The target, a putative nucleotidyltransferase substrate binding domain-containing protein from Meiothermus, poses a mixed chemical problem. Its site is almost entirely helical. One stretch presents the leucines L86, L90, L93 and L94, with the arginines R87 and R95 set among them and the polar Q83 and Q89 close by. A second patch, around L54, R58, F78 and L79, is also greasy with charge at its edge. A binder must cover the leucines without burying polar groups badly, and must answer the arginines.

The binder was a minibinder of 79 residues. Its first helix ran along L93, L90 and F78 towards L54, and its second lay against Q83, R87, L90 and R95. Every structure and every verdict on binding here was computed, and nothing was measured.

In each round a substitution was made in the parent sequence, meaning the most favored version so far, and was carried forward only if predicted to bind better.

Target sequence: MARSALVWTPPLGLLGRIHWEDGRVNLKKGGIAAIVGLARVYALEAGSLARPTLERLRAATQARLLPPGEAEDLSEAFLFLSQLRLRHQLTALLRNQTLSNRVAQAALSPREQQMLRQVFLLIRRAQHNLAARFRLQA

Starting binder sequence: MSEEKIEQVLELMMDGLIQRMDDPGYDMPNLEQLLRVARPISRLFAEVMKEEGIDEETTNRIMKEFMRRALEERERRMQ

Backbone model:
Amino acid sequence: MARSALVWTPPLGLLGRIHWEDGRVNLKKGGIAAIVGLARVYALEAGSLARPTLERLRAATQARLLPPGEAEDLSEAFLFLSQLRLRHQLTALLRNQTLSNRVAQAALSPREQQMLRQVFLLIRRAQHNLAARFRLQA
Amino acid sequence: MSEEKIEQVLELMMDGLIQRMDDPGYDMPNLEQLLRVARPISRLFAEVMKEEGIDEETTNRIMKEFMRRALEERERRMQ
């Protein structure tokens, strides 16, 4: 259960820079899915029956398992990633292209790339904190 | 634009709306709050449609149906 939150780590390389695979990055695997997994683990530990990701993060804060600042940051990151994915998928759909969770670096503005890097760093830090709490990595 | 593609667009937009309606900071008593949640999605959608050269009639049709579905979802949650 708790290890499922760590399956998809953010695509970060040396010095916390985004690791682009073929000039692309996956917004779901190491992004959205990572936050979903974190939220699920914390909600289960809190004894919450909430199913939506953002409600799960709130439940974790109410149970004092997750600092309010981290929960707020993860919520904002989840919404940012989701809206970025929506833009990409709408564009792909209208262009008769296969829908994908992978976004090209060239399709992101410099500001979007910087925000995405900060989001991935936040997720990695949150996964580290969860692992330490549940003693999942020696 | 085919009816199947219109439905796929609406499904993507509704997924985005539901995600925002699940935000604990979202308080659901009135229409203005629904519009605050729906506007970022509508704005993004309109920008993409314009960039892709889709006519205003089709864009407006999809936006009207999106709003109708948003109102239905709000009503479902108020039960």
């Amino acid at each position: 259960m708790a290890r499922s939150a760590l399956v998809w780590t953010p695509p970060l390389g040396l010095l916390g820079r985004i690791h682009w695979e073929d000039g692309r990055v996956n917004l779901k695997k190491g992004g959205i899915a990572a936050i979903v997994g974190l939220a699920r683990v914390y909600a289960l530990e809190a004894g919450s029956l909430a199913r939506p990701t953002l409600e799960r993060l709130r439940a974790a804060t109410q149970a004092r398992l997750l600092p309010p600042g981290e929960a707020e940051d993860l919520s904002e990151a989840f919404l940012f990633l989701s809206q970025l994915r929506l833009r990409h998928q709408l564009t792909a759909l209208l262009r008769n292209q296969t829908l994908s969770n992978r976004v090209a670096q060239a399709a992101l503005s410099p500001r979007e790339q910087q925000m995405l890097r900060q989001v991935f760093l936040l997720i990695r830090r949150a996964q580290h904190n969860l692992a330490a709490r549940f003693r999942l990595q020696a | 634009m085919s009816e199947e593609k219109i439905e796929q667009v609406l499904e993507l937009m509704m997924d985005g709306l539901i995600q925002r309606m699940d935000d604990p900071g979202y308080d659901m008593p009135n229409l203005e709050q629904l519009l605050r949640v729906a506007r970022p999605i509508s704005r993004l959608f309109a920008e993409v449609m314009k960039e892709e050269g889709i006519d205003e009639e089709t864009t407006n049709r999809i936006m009207k149906e999106f709003m109708r579905r948003a109102l239905e979802e709000r009503e479902r949650r108020m039960q």

## Round 1: L44A

L44, on the binder's second helix, packed against the target's Q83, L86 and R87. The substitution cut this side chain down to a single methyl group.

In the L44A variant, the predicted interaction with the target was strengthened, and the substitution was carried forward. A44 itself made only slight contact with Q83 and R87. Elsewhere, binder R20 came to rest on L79, and the backbone of P40 formed a hydrogen bond to Q83. The smaller residue may have left its neighbors room to settle closer.

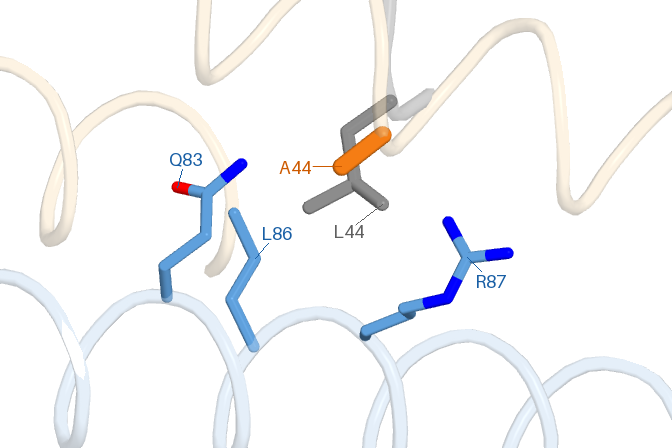
The L44A substitution beside target residues Q83, L86 and R87, with the old side chain in gray, the new one in orange and the target's residues in blue. These views use one predicted model apiece and draw its polar contacts as dashes; some don't hold up in repeat predictions, and the text doesn't count them.

## Round 2: E47Y

E47, one helical turn from A44, lightly touched the target's R87 in the parent sequence. Tyrosine replaced its negative charge with a large aromatic ring.

Judged against the parent sequence, the E47Y variant's predicted hold on the target was far looser, and E47 stayed. Y47 packed more fully on R87 than the glutamate had, so added contact did not bring better predicted binding. The ring's bulk was possibly a poor fit here.

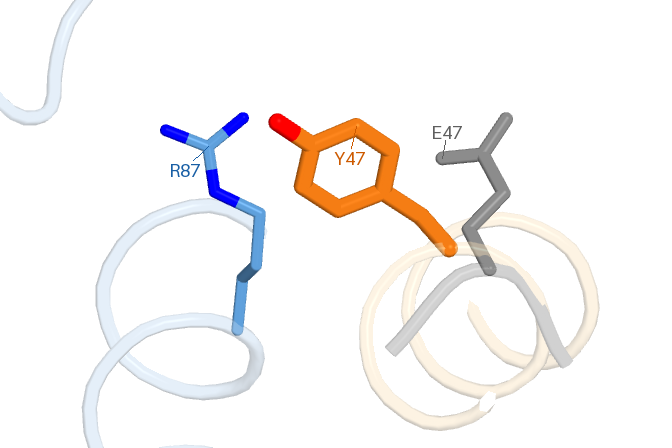
The E47Y substitution beside target residue R87.

## Round 3: A44Q

A44 had only light contact with Q83 and R87. Glutamine brought back length at this position, this time with a polar end.

Once A44Q was introduced, the modelled interaction between binder and target weakened, and A44 was kept. Q44 packed on R87, but K5 lost its contact with L94, R20 its contact with L79, and the P40 backbone its hydrogen bond to Q83. The longer side chain probably gained less than its neighbors gave up.

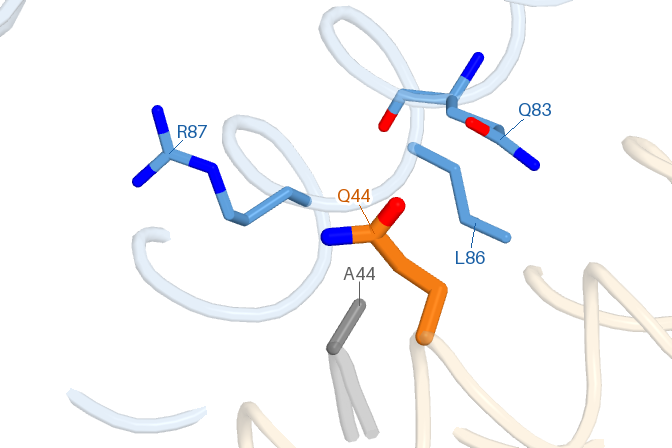
The A44Q substitution beside target residues Q83, L86 and R87.

## Round 4: L12K

L12, in the middle of the first helix, packed on the target's Q89 and L90. Lysine put a positive charge in place of a greasy side chain.

For L12K, the model expected binding to fall, and by a large margin; the parent sequence stood. K12 made a hydrogen bond to Q89 but no longer packed on L90. V9 also lost its packing on L93, and R20 its packing on L79. A charged group among leucines is likely to be costly, and one hydrogen bond did not appear to repay it.

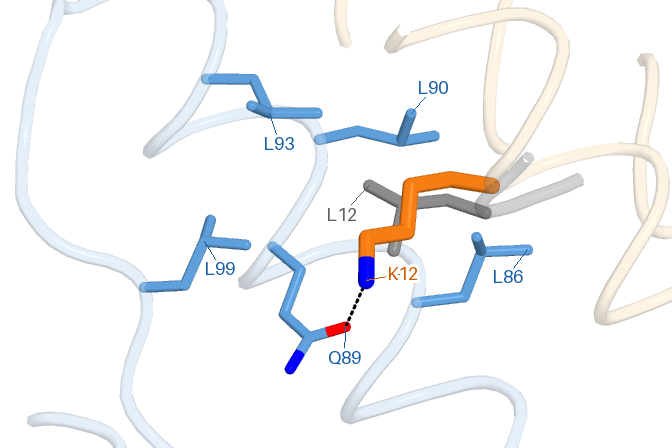
The L12K substitution beside target residues Q89, L90 and L93.

## Round 5: E52D

E52, near the end of the second helix, did two jobs: it packed on L94 and R95, and it formed a salt bridge with R95. Aspartate kept the charge on a shorter side chain.

In the E52D variant, the predicted interaction with the target was weakened, and E52 was retained. D52 still paired with R95 and packed on it, but its contact with L94 was gone, as was R20's with L79. The shorter reach is a plausible cause.

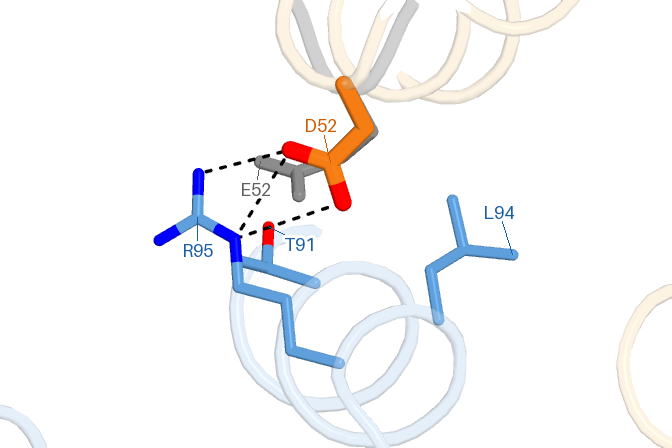
The E52D substitution beside target residues L94 and R95.

## Round 6: A44N

Position 44 was tested again, where A44 lightly touched Q83 and R87. Asparagine is polar like glutamine, but shorter.

Judged against the parent sequence, the A44N variant's predicted hold was looser, and alanine remained. The N44 side chain made a hydrogen bond to the backbone of Q83 and packed on R87, while the P40 backbone lost its own hydrogen bond to Q83. One polar contact seems to have been traded for another, with no predicted benefit.

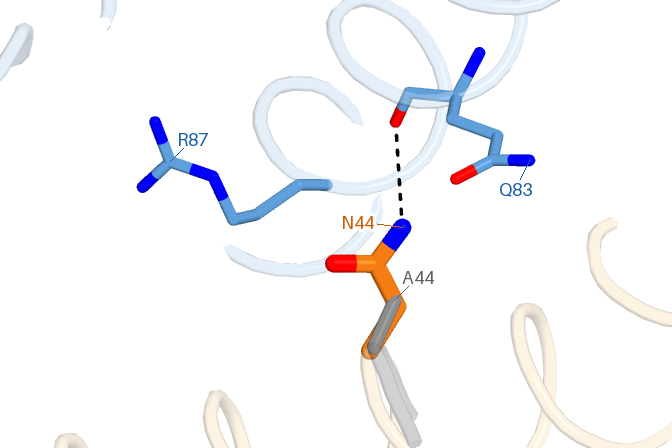
The A44N substitution beside target residues Q83 and R87.

## Round 7: P24K

P24, at the far end of the first helix, packed on the target's L54, E55 and R58. Lysine exchanged a rigid ring for a long, flexible, charged chain.

Once P24K was introduced, the predicted interaction strengthened, and K24 joined the parent sequence. K24 kept only the packing on L54. Next to it, D23 gained a backbone-to-backbone hydrogen bond with L54 and packed on F78. In exchange, Q19 lost its contacts with F78 and S82, and D22 its packing on P52. The new D23 contacts may have contributed, but with gains and losses mixed the cause is uncertain.

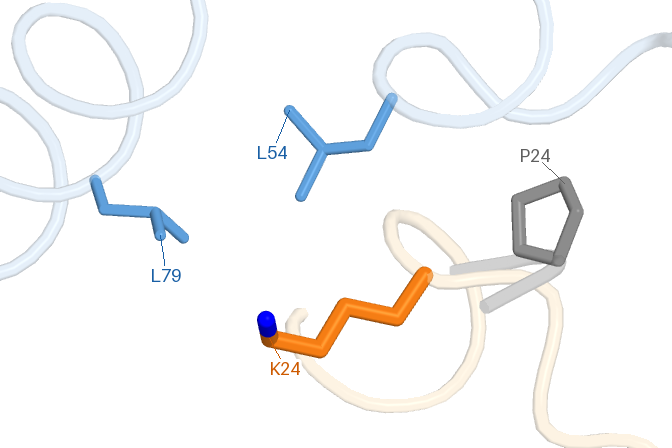
The P24K substitution beside target residues L54 and L79, with the old binder laid onto the new pose.

## Round 8: D23E

D23 now held L54 through its backbone and packed on F78. Glutamate kept the charge and added length.

For D23E, the model expected binding to fall, so D23 stayed. E23 still packed on F78, but its side chain now made hydrogen bonds to T53, to both backbone and side chain, and the backbone bond with L54 was lost. R20 gained a hydrogen bond to Q83. Losing the L54 link may have outweighed these gains.

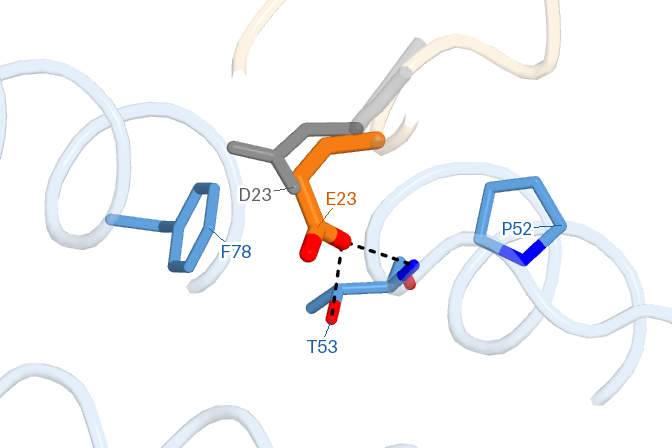
The D23E substitution beside target residues T53 and F78.

## Round 9: E52K

E52 still packed on L94 and R95 and bridged to R95. Lysine reversed its charge.

In the E52K variant, the predicted interaction with the target was severely weakened, and E52 was kept. K52 packed on L94 but sat close to R95, positive beside positive, and V48 lost its contact with T91. Repulsion in place of a salt bridge is the likeliest reason.

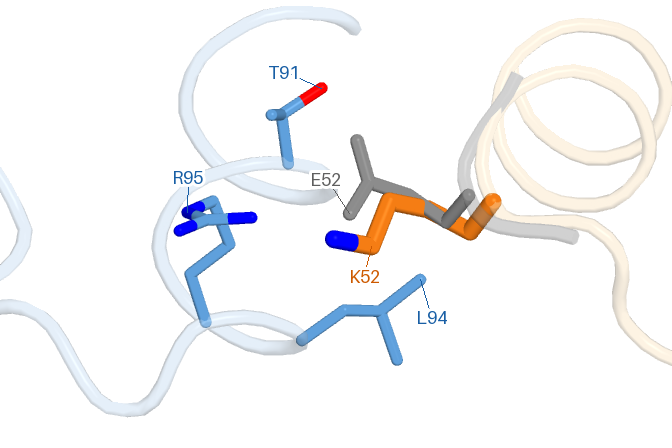
The E52K substitution beside target residues L94 and R95.

## Round 10: F45Y

F45, on the second helix, only grazed the target's L90. Tyrosine added a single hydroxyl group to the ring.

Judged against the parent sequence, the F45Y variant's predicted hold was far looser, and F45 remained. Y45 actually packed on both L86 and L90, and other residues gained contacts with L90 and Q83. But M1 lost L94, K24 lost L54 and I41 lost L86. A polar hydroxyl near leucines may have been unwelcome.

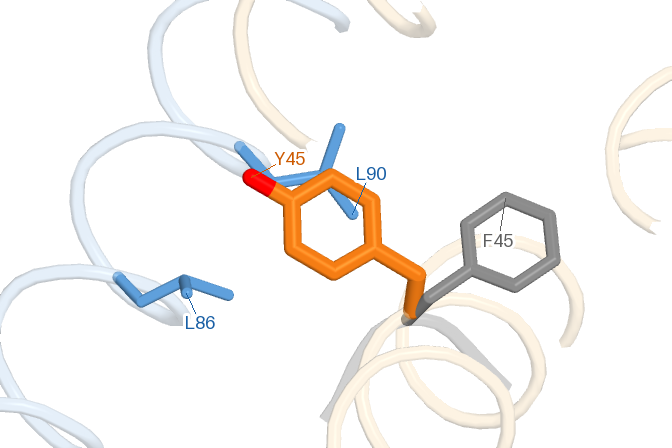
The F45Y substitution beside target residues L86 and L90.

## Round 11: M1N

M1, in the loop before the first helix, packed on L94. Asparagine is shorter and polar.

Once M1N was introduced, the predicted interaction weakened, and M1 was retained. N1 made no lasting contact with the target, although R20 gained a hydrogen bond to Q83. The lost greasy contact with L94 probably mattered more.

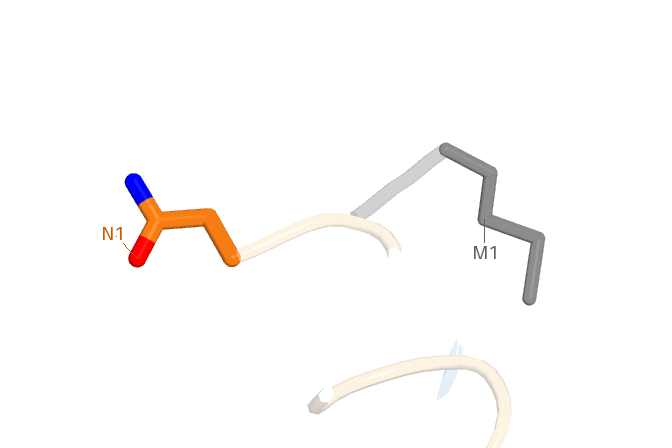
The M1N substitution, with the old binder laid onto the new pose and no target residue close enough to be drawn.

## Round 12: P40A

P40, at the start of the second helix, met the target through its backbone, which made a hydrogen bond to Q83. Alanine removed the proline ring.

For P40A, the model expected binding to rise, and A40 entered the parent sequence. The backbone bond to Q83 persisted, R20 added a hydrogen bond to the same residue, and A44 now packed on L86. The benefit was probably indirect, through these neighbors. The R20 bond alone cannot account for it, since it also appeared in D23E, F45Y and M1N.

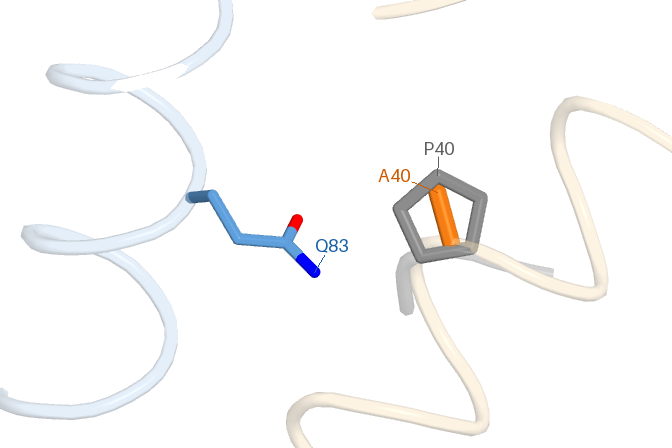
The P40A substitution beside target residue Q83.

## Round 13: L71F

L71, on the third helix, had no steady contact with the target. Phenylalanine enlarged a side chain that was already greasy.

In the L71F variant, the predicted interaction with the target was essentially preserved, and with nothing gained, L71 stayed. F71 did not reach the target either, which fits the absence of any clear effect.

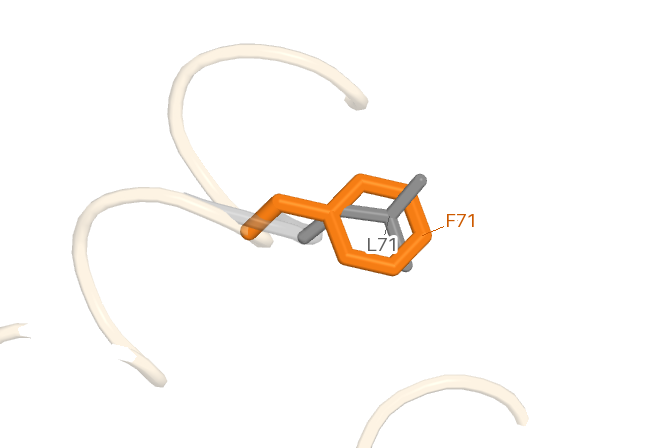
The L71F substitution, with no target residue close enough to be drawn.

## Round 14: D22I

D22, near the end of the first helix, brushed against P52. Isoleucine swapped its charge for a greasy branched chain.

Judged against the parent sequence, the D22I variant's predicted hold was looser, and D22 was kept. I22 touched P52 as lightly as before. Farther off, the binder's I54 gained a contact with L94 while A44 lost L86. These small shifts do not clearly explain the result.

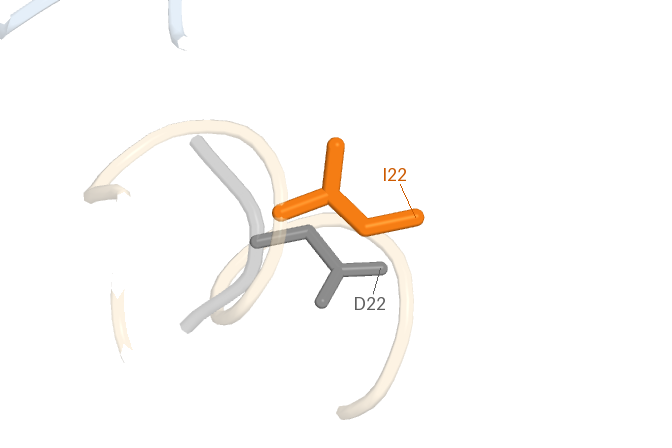
The D22I substitution, with no target residue close enough to be drawn.

## Round 15: E47V

E47 now formed a salt bridge with R87. Valine removed the charge and shortened the side chain.

Once E47V was introduced, the predicted interaction persisted at about the same level, and E47 stayed. V47 barely met R87, and R20 lost its hydrogen bond to Q83. E51 also paired with R87 in the parent sequence, which may be why losing this charge cost so little.

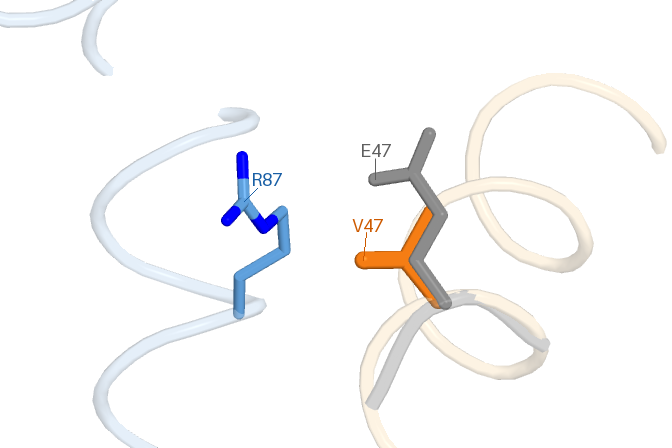
The E47V substitution beside target residue R87.

## Round 16: V9N

V9, on the first helix, packed on L93. Asparagine is similar in size but polar.

For V9N, the model expected binding to fall steeply, and V9 remained. N9 packed on L90 instead, and L12 and F45 picked up contacts with L93 and L90. K5, however, lost both its packing on L93 and its hydrogen bond to that residue's backbone, and A44 lost L86. A polar group facing leucines is the probable fault.

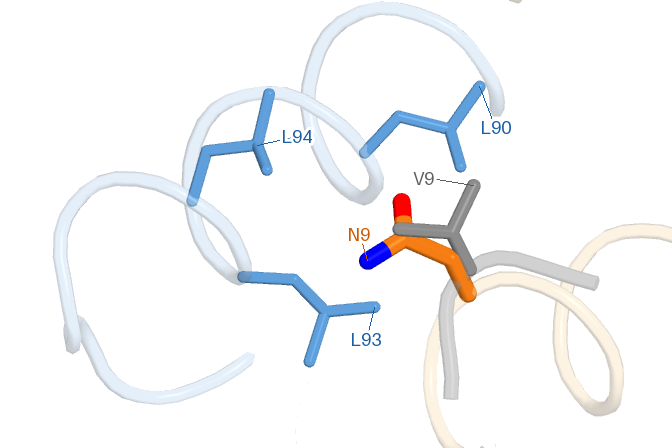
The V9N substitution beside target residues L90, L93 and L94.

## Round 17: D22P

D22 still lay lightly against P52. Proline brought a rigid ring and no charge.

In the D22P variant, the predicted interaction with the target was weakened, and D22 was kept. P22 touched P52 and E55 only faintly. D23 lost its backbone bond with L54 and its packing on F78, while R20 left Q83 for F78 and S82 and came near the like-charged R85. The rigid proline may have disturbed its neighbor D23.

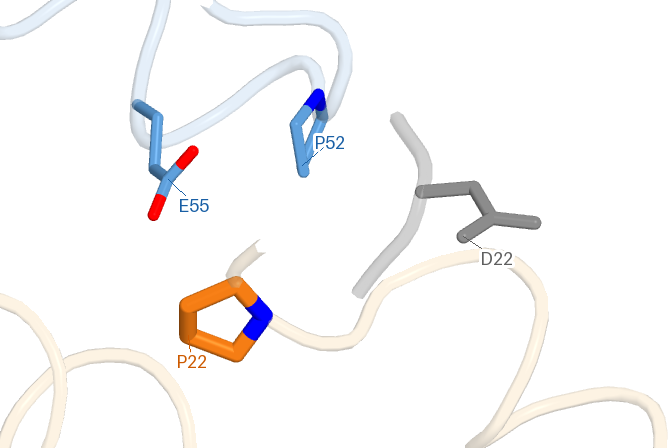
The D22P substitution beside target residues P52 and E55, with the old binder laid onto the new pose.

## The final design

The best design combined L44A, P24K and P40A, and was predicted to bind far better than the starting sequence.

Final binder sequence: MSEEKIEQVLELMMDGLIQRMDDKGYDMPNLEQLLRVARAISRAFAEVMKEEGIDEETTNRIMKEFMRRALEERERRMQ

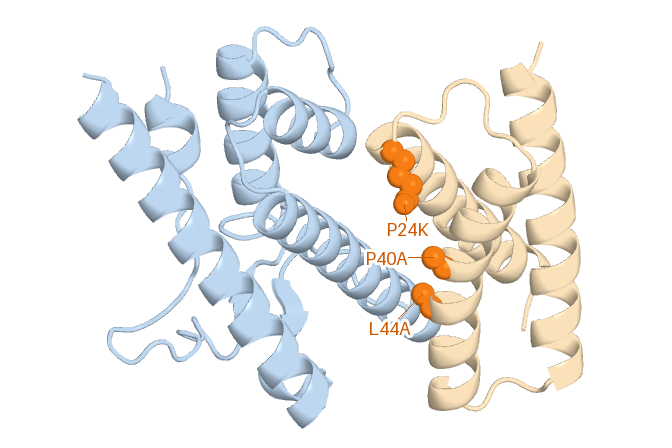
The whole final complex, with the target in pale blue, the binder in pale orange and the substituted side chains as orange spheres.

## What this target wants from a binder

The predictions favor greasy side chains against the leucines: V9 on L93, L12 beside L90 and M1 on L94. Polar or charged replacements at these positions were all expected to bind less well. F45 belongs with them, since even an added hydroxyl was predicted to be costly.

R95 calls for a negative charge with enough reach to touch L94 as well. Glutamate at 52 did both, aspartate lost L94, and lysine fared far worse. At 47, facing R87, charge looks optional, because valine held level; bulky tyrosine is the choice to avoid.

Position 44 favors a small residue. Alanine was preferred to leucine, glutamine and asparagine, even though the larger side chains could make more contact of their own. At 40, alanine was preferred to proline, and the backbone bond to Q83 survived the change.

Near L54, lysine at 24 and aspartate at 23 were favored, and D22 is best left alone, though the contacts only partly explain why. Across the site, more contact at the substituted residue did not reliably mean better predicted binding. What the neighbors kept or lost deserves equal attention.